Target, an F-box associated domain-containing protein from Brassica: MLISKRCVNECVVDDVLYSHDRVMNTLRAYDPNQKSWRVVEGVEELLARTICSDWSYTVRYGGNLALLFRRPGEIWCAEISLERRLGGEIWGKLSGVIRF

Starting design, a 66-residue minibinder: SPARLRRFLLRMLKKLAERSPKARPILAAAQQGRKISDDDFEIFAKITKNFVIVGDDDEVVMYPRQ

This is the structural model for those sequences.
């Protein structure tokens, strides 16, 4: 699979490194204290829409993350707001989506 | 909001078209609500791989990826 050669799957938002793992189809946030990745909760249905896409691009948009991915004849952009909860979990919420 | 996000994407496409004239057809398609051809998409994907893109409500910044 050559999808990763065209994808940009990492970005930094508010000093947290995020990675879209296209193999496991998860969004992950790096925890520098534990030196490990945590799965971002709450975006599973959005990420399910990206499985058949051959391209994705992750970009910082203000305090949020924008995930771009391809559908036939169009580019989708999904805005994900990010919230750290008291237990150290990071939750994402789809706050907007458009198609071009 | 969808309007905010559309403005961000249009700014991103405008910056790409300034850096590479080959991105102009993609910008035009987006502005006109037309579908993006497979050939034009391949150009877009190749160009965006070469840049780090960061934005907010006011601006989009692009710089070359190392």

The site was a largely hydrophobic face of the target's β-strands, running from W55 and Y57 across V59, Y61, L68, I75 and C77 to I98 and F100, with R60, R70 and E79 supplying charge. The binder covered it mainly with helices 1 and 3, while its first strand hydrogen-bonded to the target's backbone. All structures and binding effects here were computed, and none was measured. Below, residues belong to the binder unless marked as the target's.

Round 1 made E42D/F44Y in helix 3. E42 had formed a salt bridge with target R6, and F44 had rested on target W55 and I75. Compared with the working design, still the starting sequence, the variant was predicted to bind worse. D42 paired with target R70 instead but sat near the like-charged target D54, while Y44 kept both contacts. Charge repulsion or a hydroxyl in a greasy spot may have been the cost.

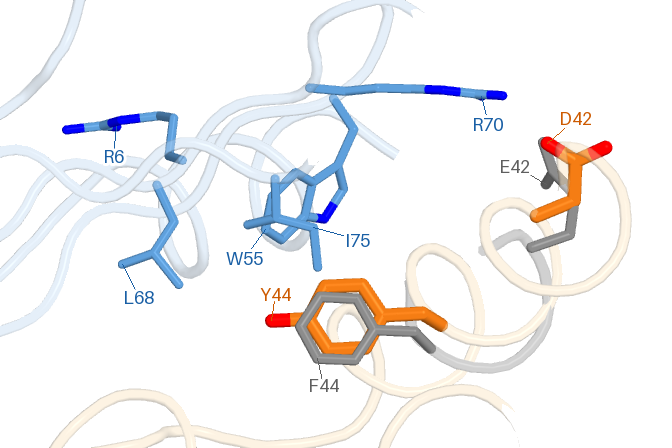
E42D/F44Y near target R6, W55, R70 and I75, with old side chains gray, new ones orange and target residues blue. In every panel, a dashed line is a polar contact in that particular model; the text counts only contacts that most of the models share.

Round 2 tried F41L/G55W/R65W. F41 had lain against target W55, R70 and I75, G55 had made backbone hydrogen bonds with target R60 and G62, and R65 had touched target V8. The set was expected to weaken binding. Both new tryptophans found contacts, but L41 left target W55 for target G73 and E74. Losing that aromatic pairing was one plausible cause.

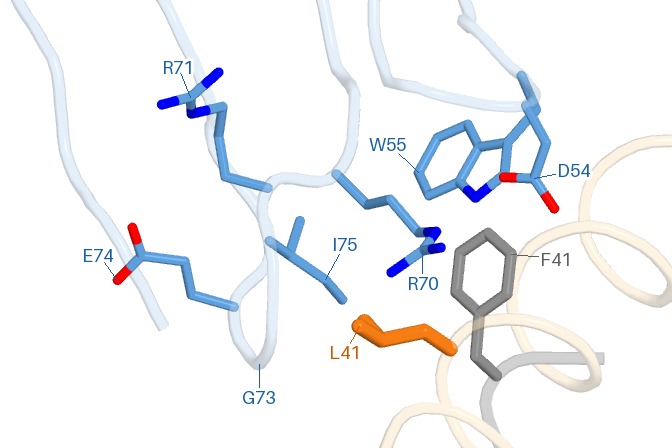
F41L among target W55, R70, G73, E74 and I75.

Round 3 combined F8M/A45D. F8, in helix 1, had contacted target V59 and Y61, and A45, in helix 3, target W55. Given this pair, the binder was predicted to hold the target less well. M8 reached only target Y61. D45 hydrogen-bonded to target W55, but placing a carboxylate against that ring may have cost more than the bond returned.

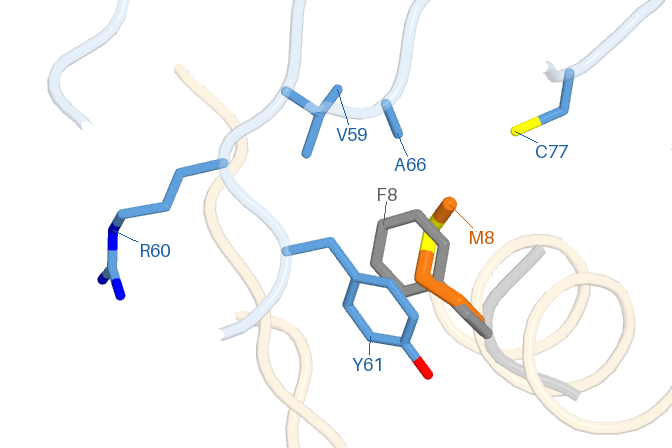
F8M near target V59, Y61 and C77.

Round 4 introduced L5E/K35I/F41G. L5 had nestled among target Y61, C77, E79, V97 and I98, K35 had touched target G73, and F41 target W55, R70 and I75. The computed effect on binding was strongly unfavorable. No reliable bound arrangement emerged, probably because two hydrophobic anchors went at once, one replaced by an acid near target E79.

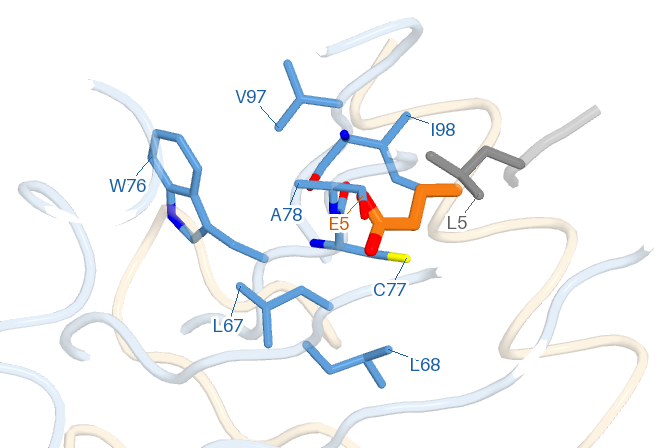
L5E, with the variant laid onto the earlier design's pose, near target C77, V97 and I98.

Round 5 tested I26F, at a helix 2 position with no lasting target contact. The variant was modelled to bind about as strongly as the working design. F26 reached target I75 while I36 lost it, apparently trading one contact for another.

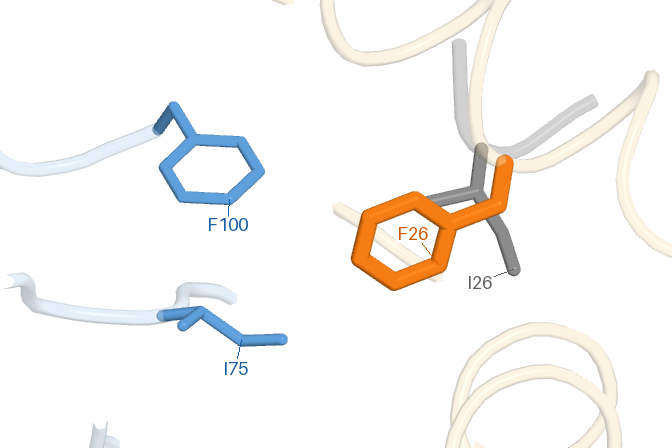
I26F beside target I75 and F100.

Round 6 made G55A/V61Y. G55 had paired with the backbone of target R60 and G62, and V61, in strand 2, had no consistent contact. Against the working design, predicted binding was better, and both substitutions were carried forward. A55 kept the hydrogen bonds and added contact with target Y61, while the binder's own Y61 stayed off the interface. Alanine may have stiffened the strand, or tyrosine steadied the fold; the two were not separated.

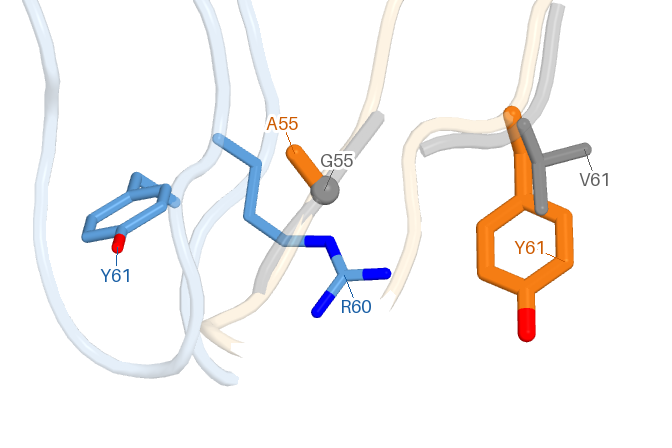
G55A/V61Y with target R60 and Y61.

Round 7 tried R4M/F41V. R4 had formed a salt bridge with target E79, and F41 had contacted target W55, R70 and I75. The pair was expected to weaken binding greatly. The binder shifted on the target, the bridge disappeared, and V41, like leucine earlier, missed target W55. This again suggested a need for the ring, though R4M could have contributed.

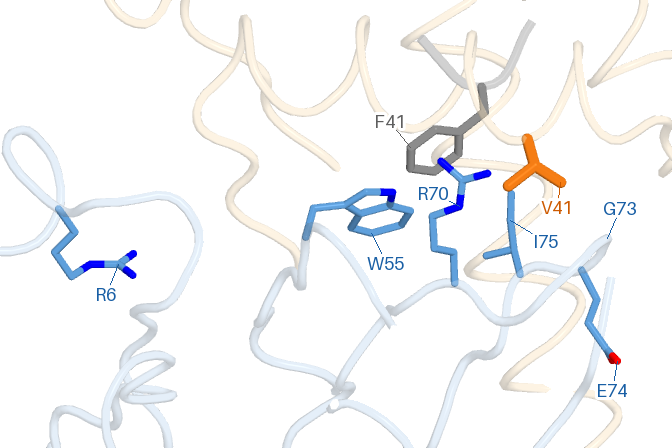
F41V among target W55, R70, G73, E74 and I75.

Round 8 combined F8M/M12E/F44L. F8 had touched target V59, Y61 and C77, M12 target L68, and F44 target W55 and I75. With these changes, the binder was predicted to bind far worse. It found no dependable placement. Removing two rings while setting a charge against target L68 probably disrupted the hydrophobic center.

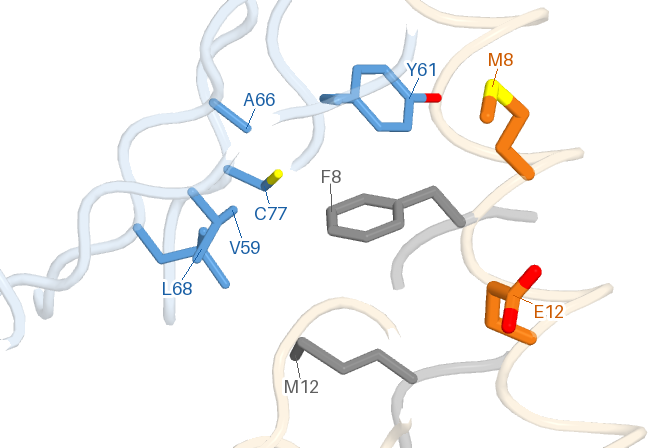
F8M/M12E near target V59, Y61, L68 and C77.

Round 9 made F8R, replacing the ring that lay on target V59, Y61 and C77. The computed verdict on binding was strongly unfavorable. R8 kept target Y61 and took over the bridge to target E79 from R4, while L9 and M12 lost target L68. A charge seemed poorly suited to this nonpolar patch.

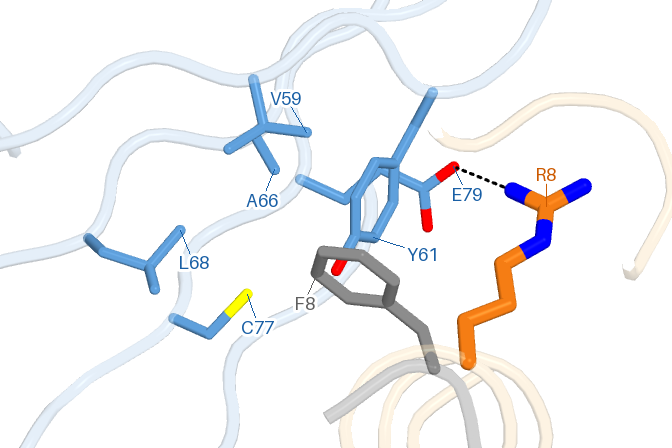
F8R near target V59, Y61, L68, C77 and E79.

Round 10 tested F8M alone, at the same patch. The variant was modelled to bind about as well as the working design. M8 touched only target Y61, but a flexible, nonpolar side chain apparently sufficed. That cast suspicion on its companion substitutions in rounds 3 and 8.

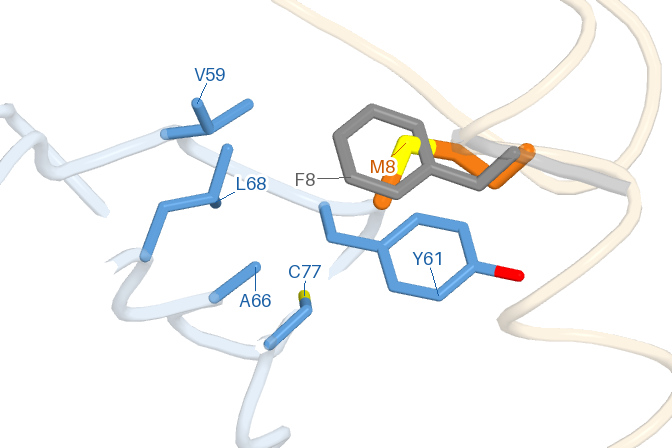
F8M near target V59, Y61, L68 and C77.

Round 11 replaced the same ring through F8I. Set against the working design, predicted binding was far worse. I8 also touched only target Y61, so its contacts did not explain the gap from methionine. Its β-branched shape may have fitted the helix or the patch badly.

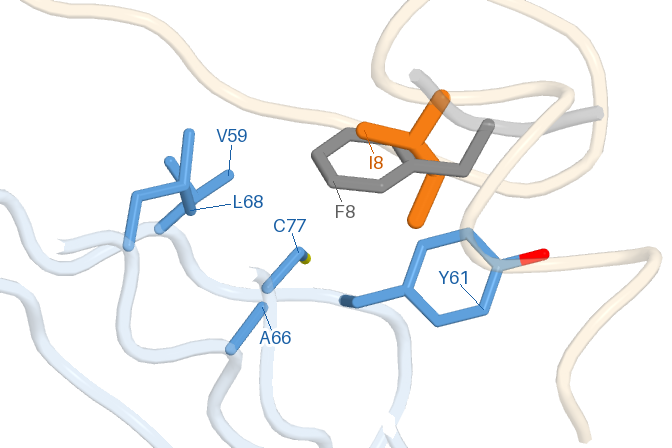
F8I near target V59, Y61, L68 and C77.

Round 12 tried L9V in helix 1, where leucine had contacted target L68, C77, I98 and F100. It was expected to leave binding essentially unchanged. V9 lost target L68 but kept the other three, which seemed to be enough.

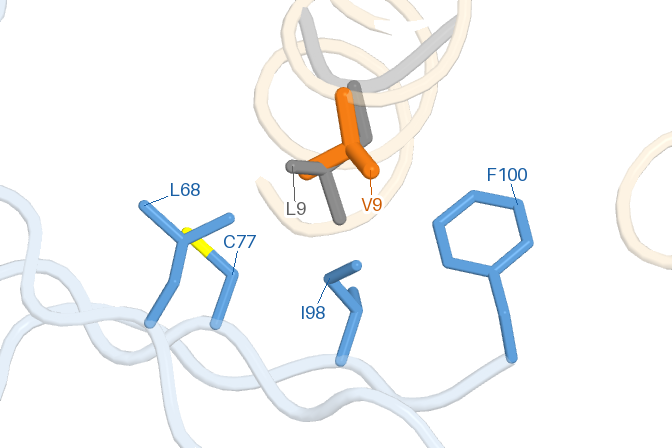
L9V among target L68, C77, I98 and F100.

Round 13 made A45L, where alanine in the working design had touched target R6. Given leucine, the binder was predicted to bind far less well. L45 contacted target R6 and W55, but the distant V54 and D57 lost target R60 and Y61, respectively. Together with A45D, this suggested little room for a larger side chain.

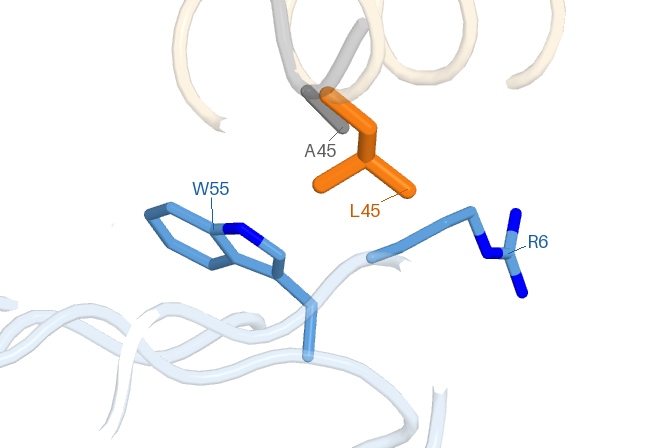
A45L beside target R6 and W55.

Round 14 tested T48L in helix 3. Threonine had leaned on target Y57 and shared a backbone hydrogen bond with it. The computed effect on binding was favorable, and T48L joined the working design. L48 kept both interactions and also reached target W55, probably giving the two aromatic rings better nonpolar cover.

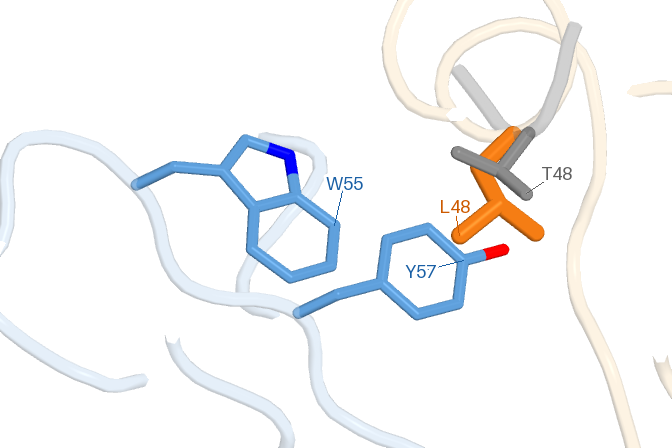
T48L beside target W55 and Y57.

Round 15 combined L9V/V54E/D57G. L9 had been touching target L68, I98 and F100, V54 had rested on target R60, and D57 had hydrogen-bonded to target Y61. The variant was modelled to bind more strongly than the working design, and all three were kept. V9 exchanged target L68 for target C77, G57 lost its contact, and both E54 and D56 formed salt bridges with target R60. Since L9V had been neutral earlier, the charge pairing was a likely contributor, though V54E was not isolated from D57G.

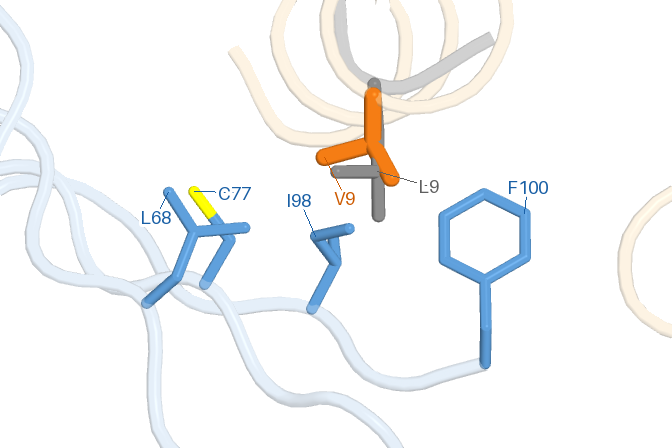
L9V among target L68, C77, I98 and F100.

Round 16 made A30E/I36V. A30 had touched target F100, and I36, in a loop, had contacted target I75 and F100 and the backbone of target G73. Predicted binding was about equivalent to that of the working design. E30 only grazed target F100, and V36 kept the side-chain contacts without the backbone bond. This edge of the interface seemed forgiving.

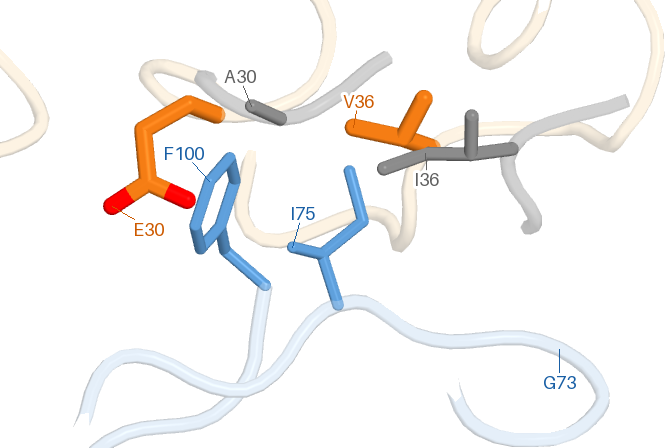
A30E/I36V near target G73, I75 and F100.

Round 17 tried R4K. By then R4 made a backbone hydrogen bond with target Y61 and no bridge to target E79. The swap was expected to leave binding much as it was. K4 hardly reached target Y61, suggesting that this contact mattered little.

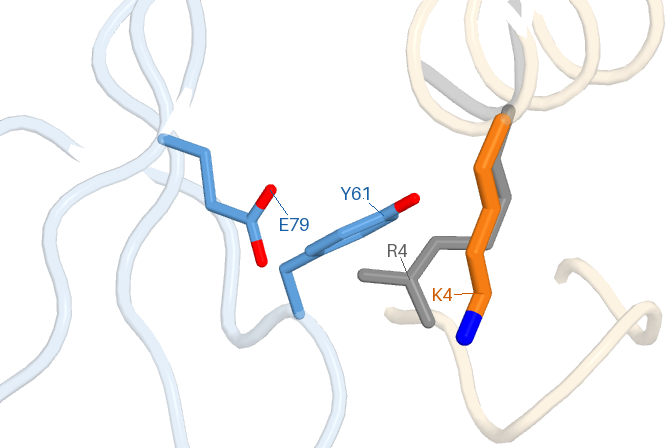
R4K near target Y61 and E79.

Round 18 tested I36V alone, where isoleucine had contacted target G73, I75 and F100. With valine, the binder was predicted to bind about the same. This time V36 kept only the backbone bond to target G73, so the side-chain packing appeared dispensable.

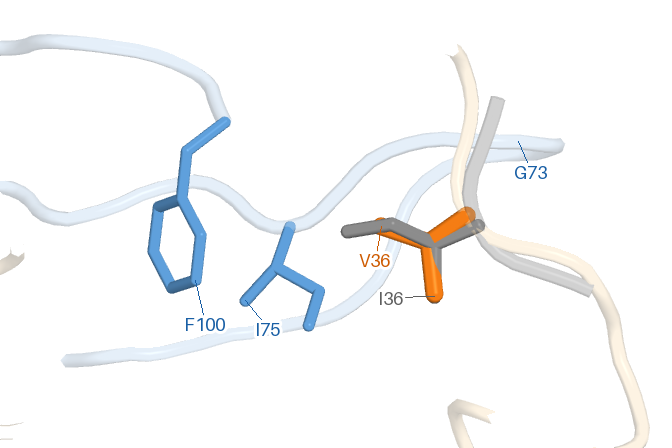
I36V near target G73, I75 and F100.

Round 19 made F51L/E54D in strand 1. F51 had a backbone hydrogen bond with target Y57, and E54 a salt bridge with target R60. The computed effect on binding was neutral. Both interactions survived, although D56 lost its own bridge. The backbone bond apparently needed no ring, and the shorter acid still reached the arginine.

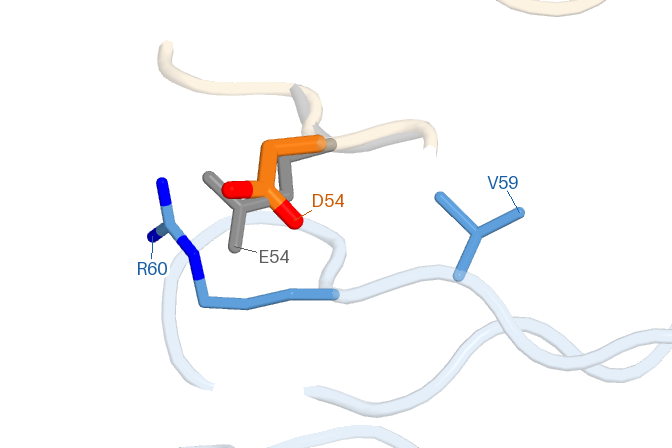
E54D beside target V59 and R60.

The best design overall came from round 15 and carried L9V/T48L/V54E/G55A/D57G/V61Y. It was predicted to bind far better than the start, with a confidently modelled interface.

Final design: SPARLRRFVLRMLKKLAERSPKARPILAAAQQGRKISDDDFEIFAKILKNFVIEADGDEVYMYPRQ

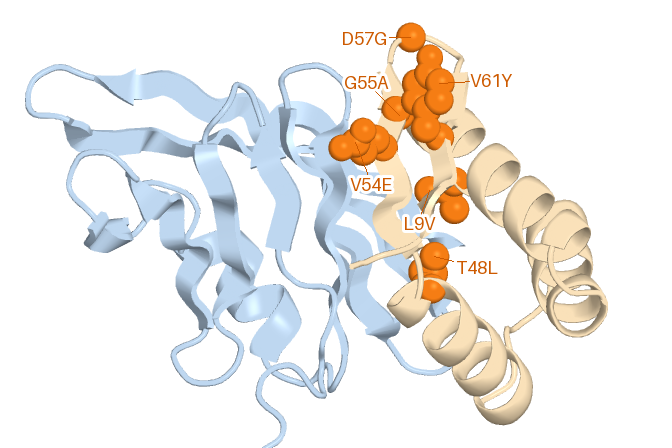
The whole final complex, with the target pale blue, the binder pale orange and side chains that differ from the start as orange spheres.

Overall, the predictions favored nonpolar cover across the middle of the site. In helix 1, that meant L5 by target C77, V97 and I98, phenylalanine or methionine at 8 by target Y61, and leucine or valine at 9 by target I98 and F100. In helix 3, it meant F41, F44, a small A45 and L48 around target W55, Y57 and I75. L48 was the only gain traced to a single substitution, while L5, F41 and F44 were changed only alongside other positions. Along the strand, the predictions favored intact backbone bonds to target Y57, R60 and G62, with alanine at 55 and an acid at 54 facing target R60. Positions 4, 26, 30, 36 and 51 tolerated some change. They disfavored arginine or isoleucine at 8, extra bulk at 45, and combinations that shrank F41 or put acids at 5, 12 or 45, where the target presented a mostly hydrophobic surface.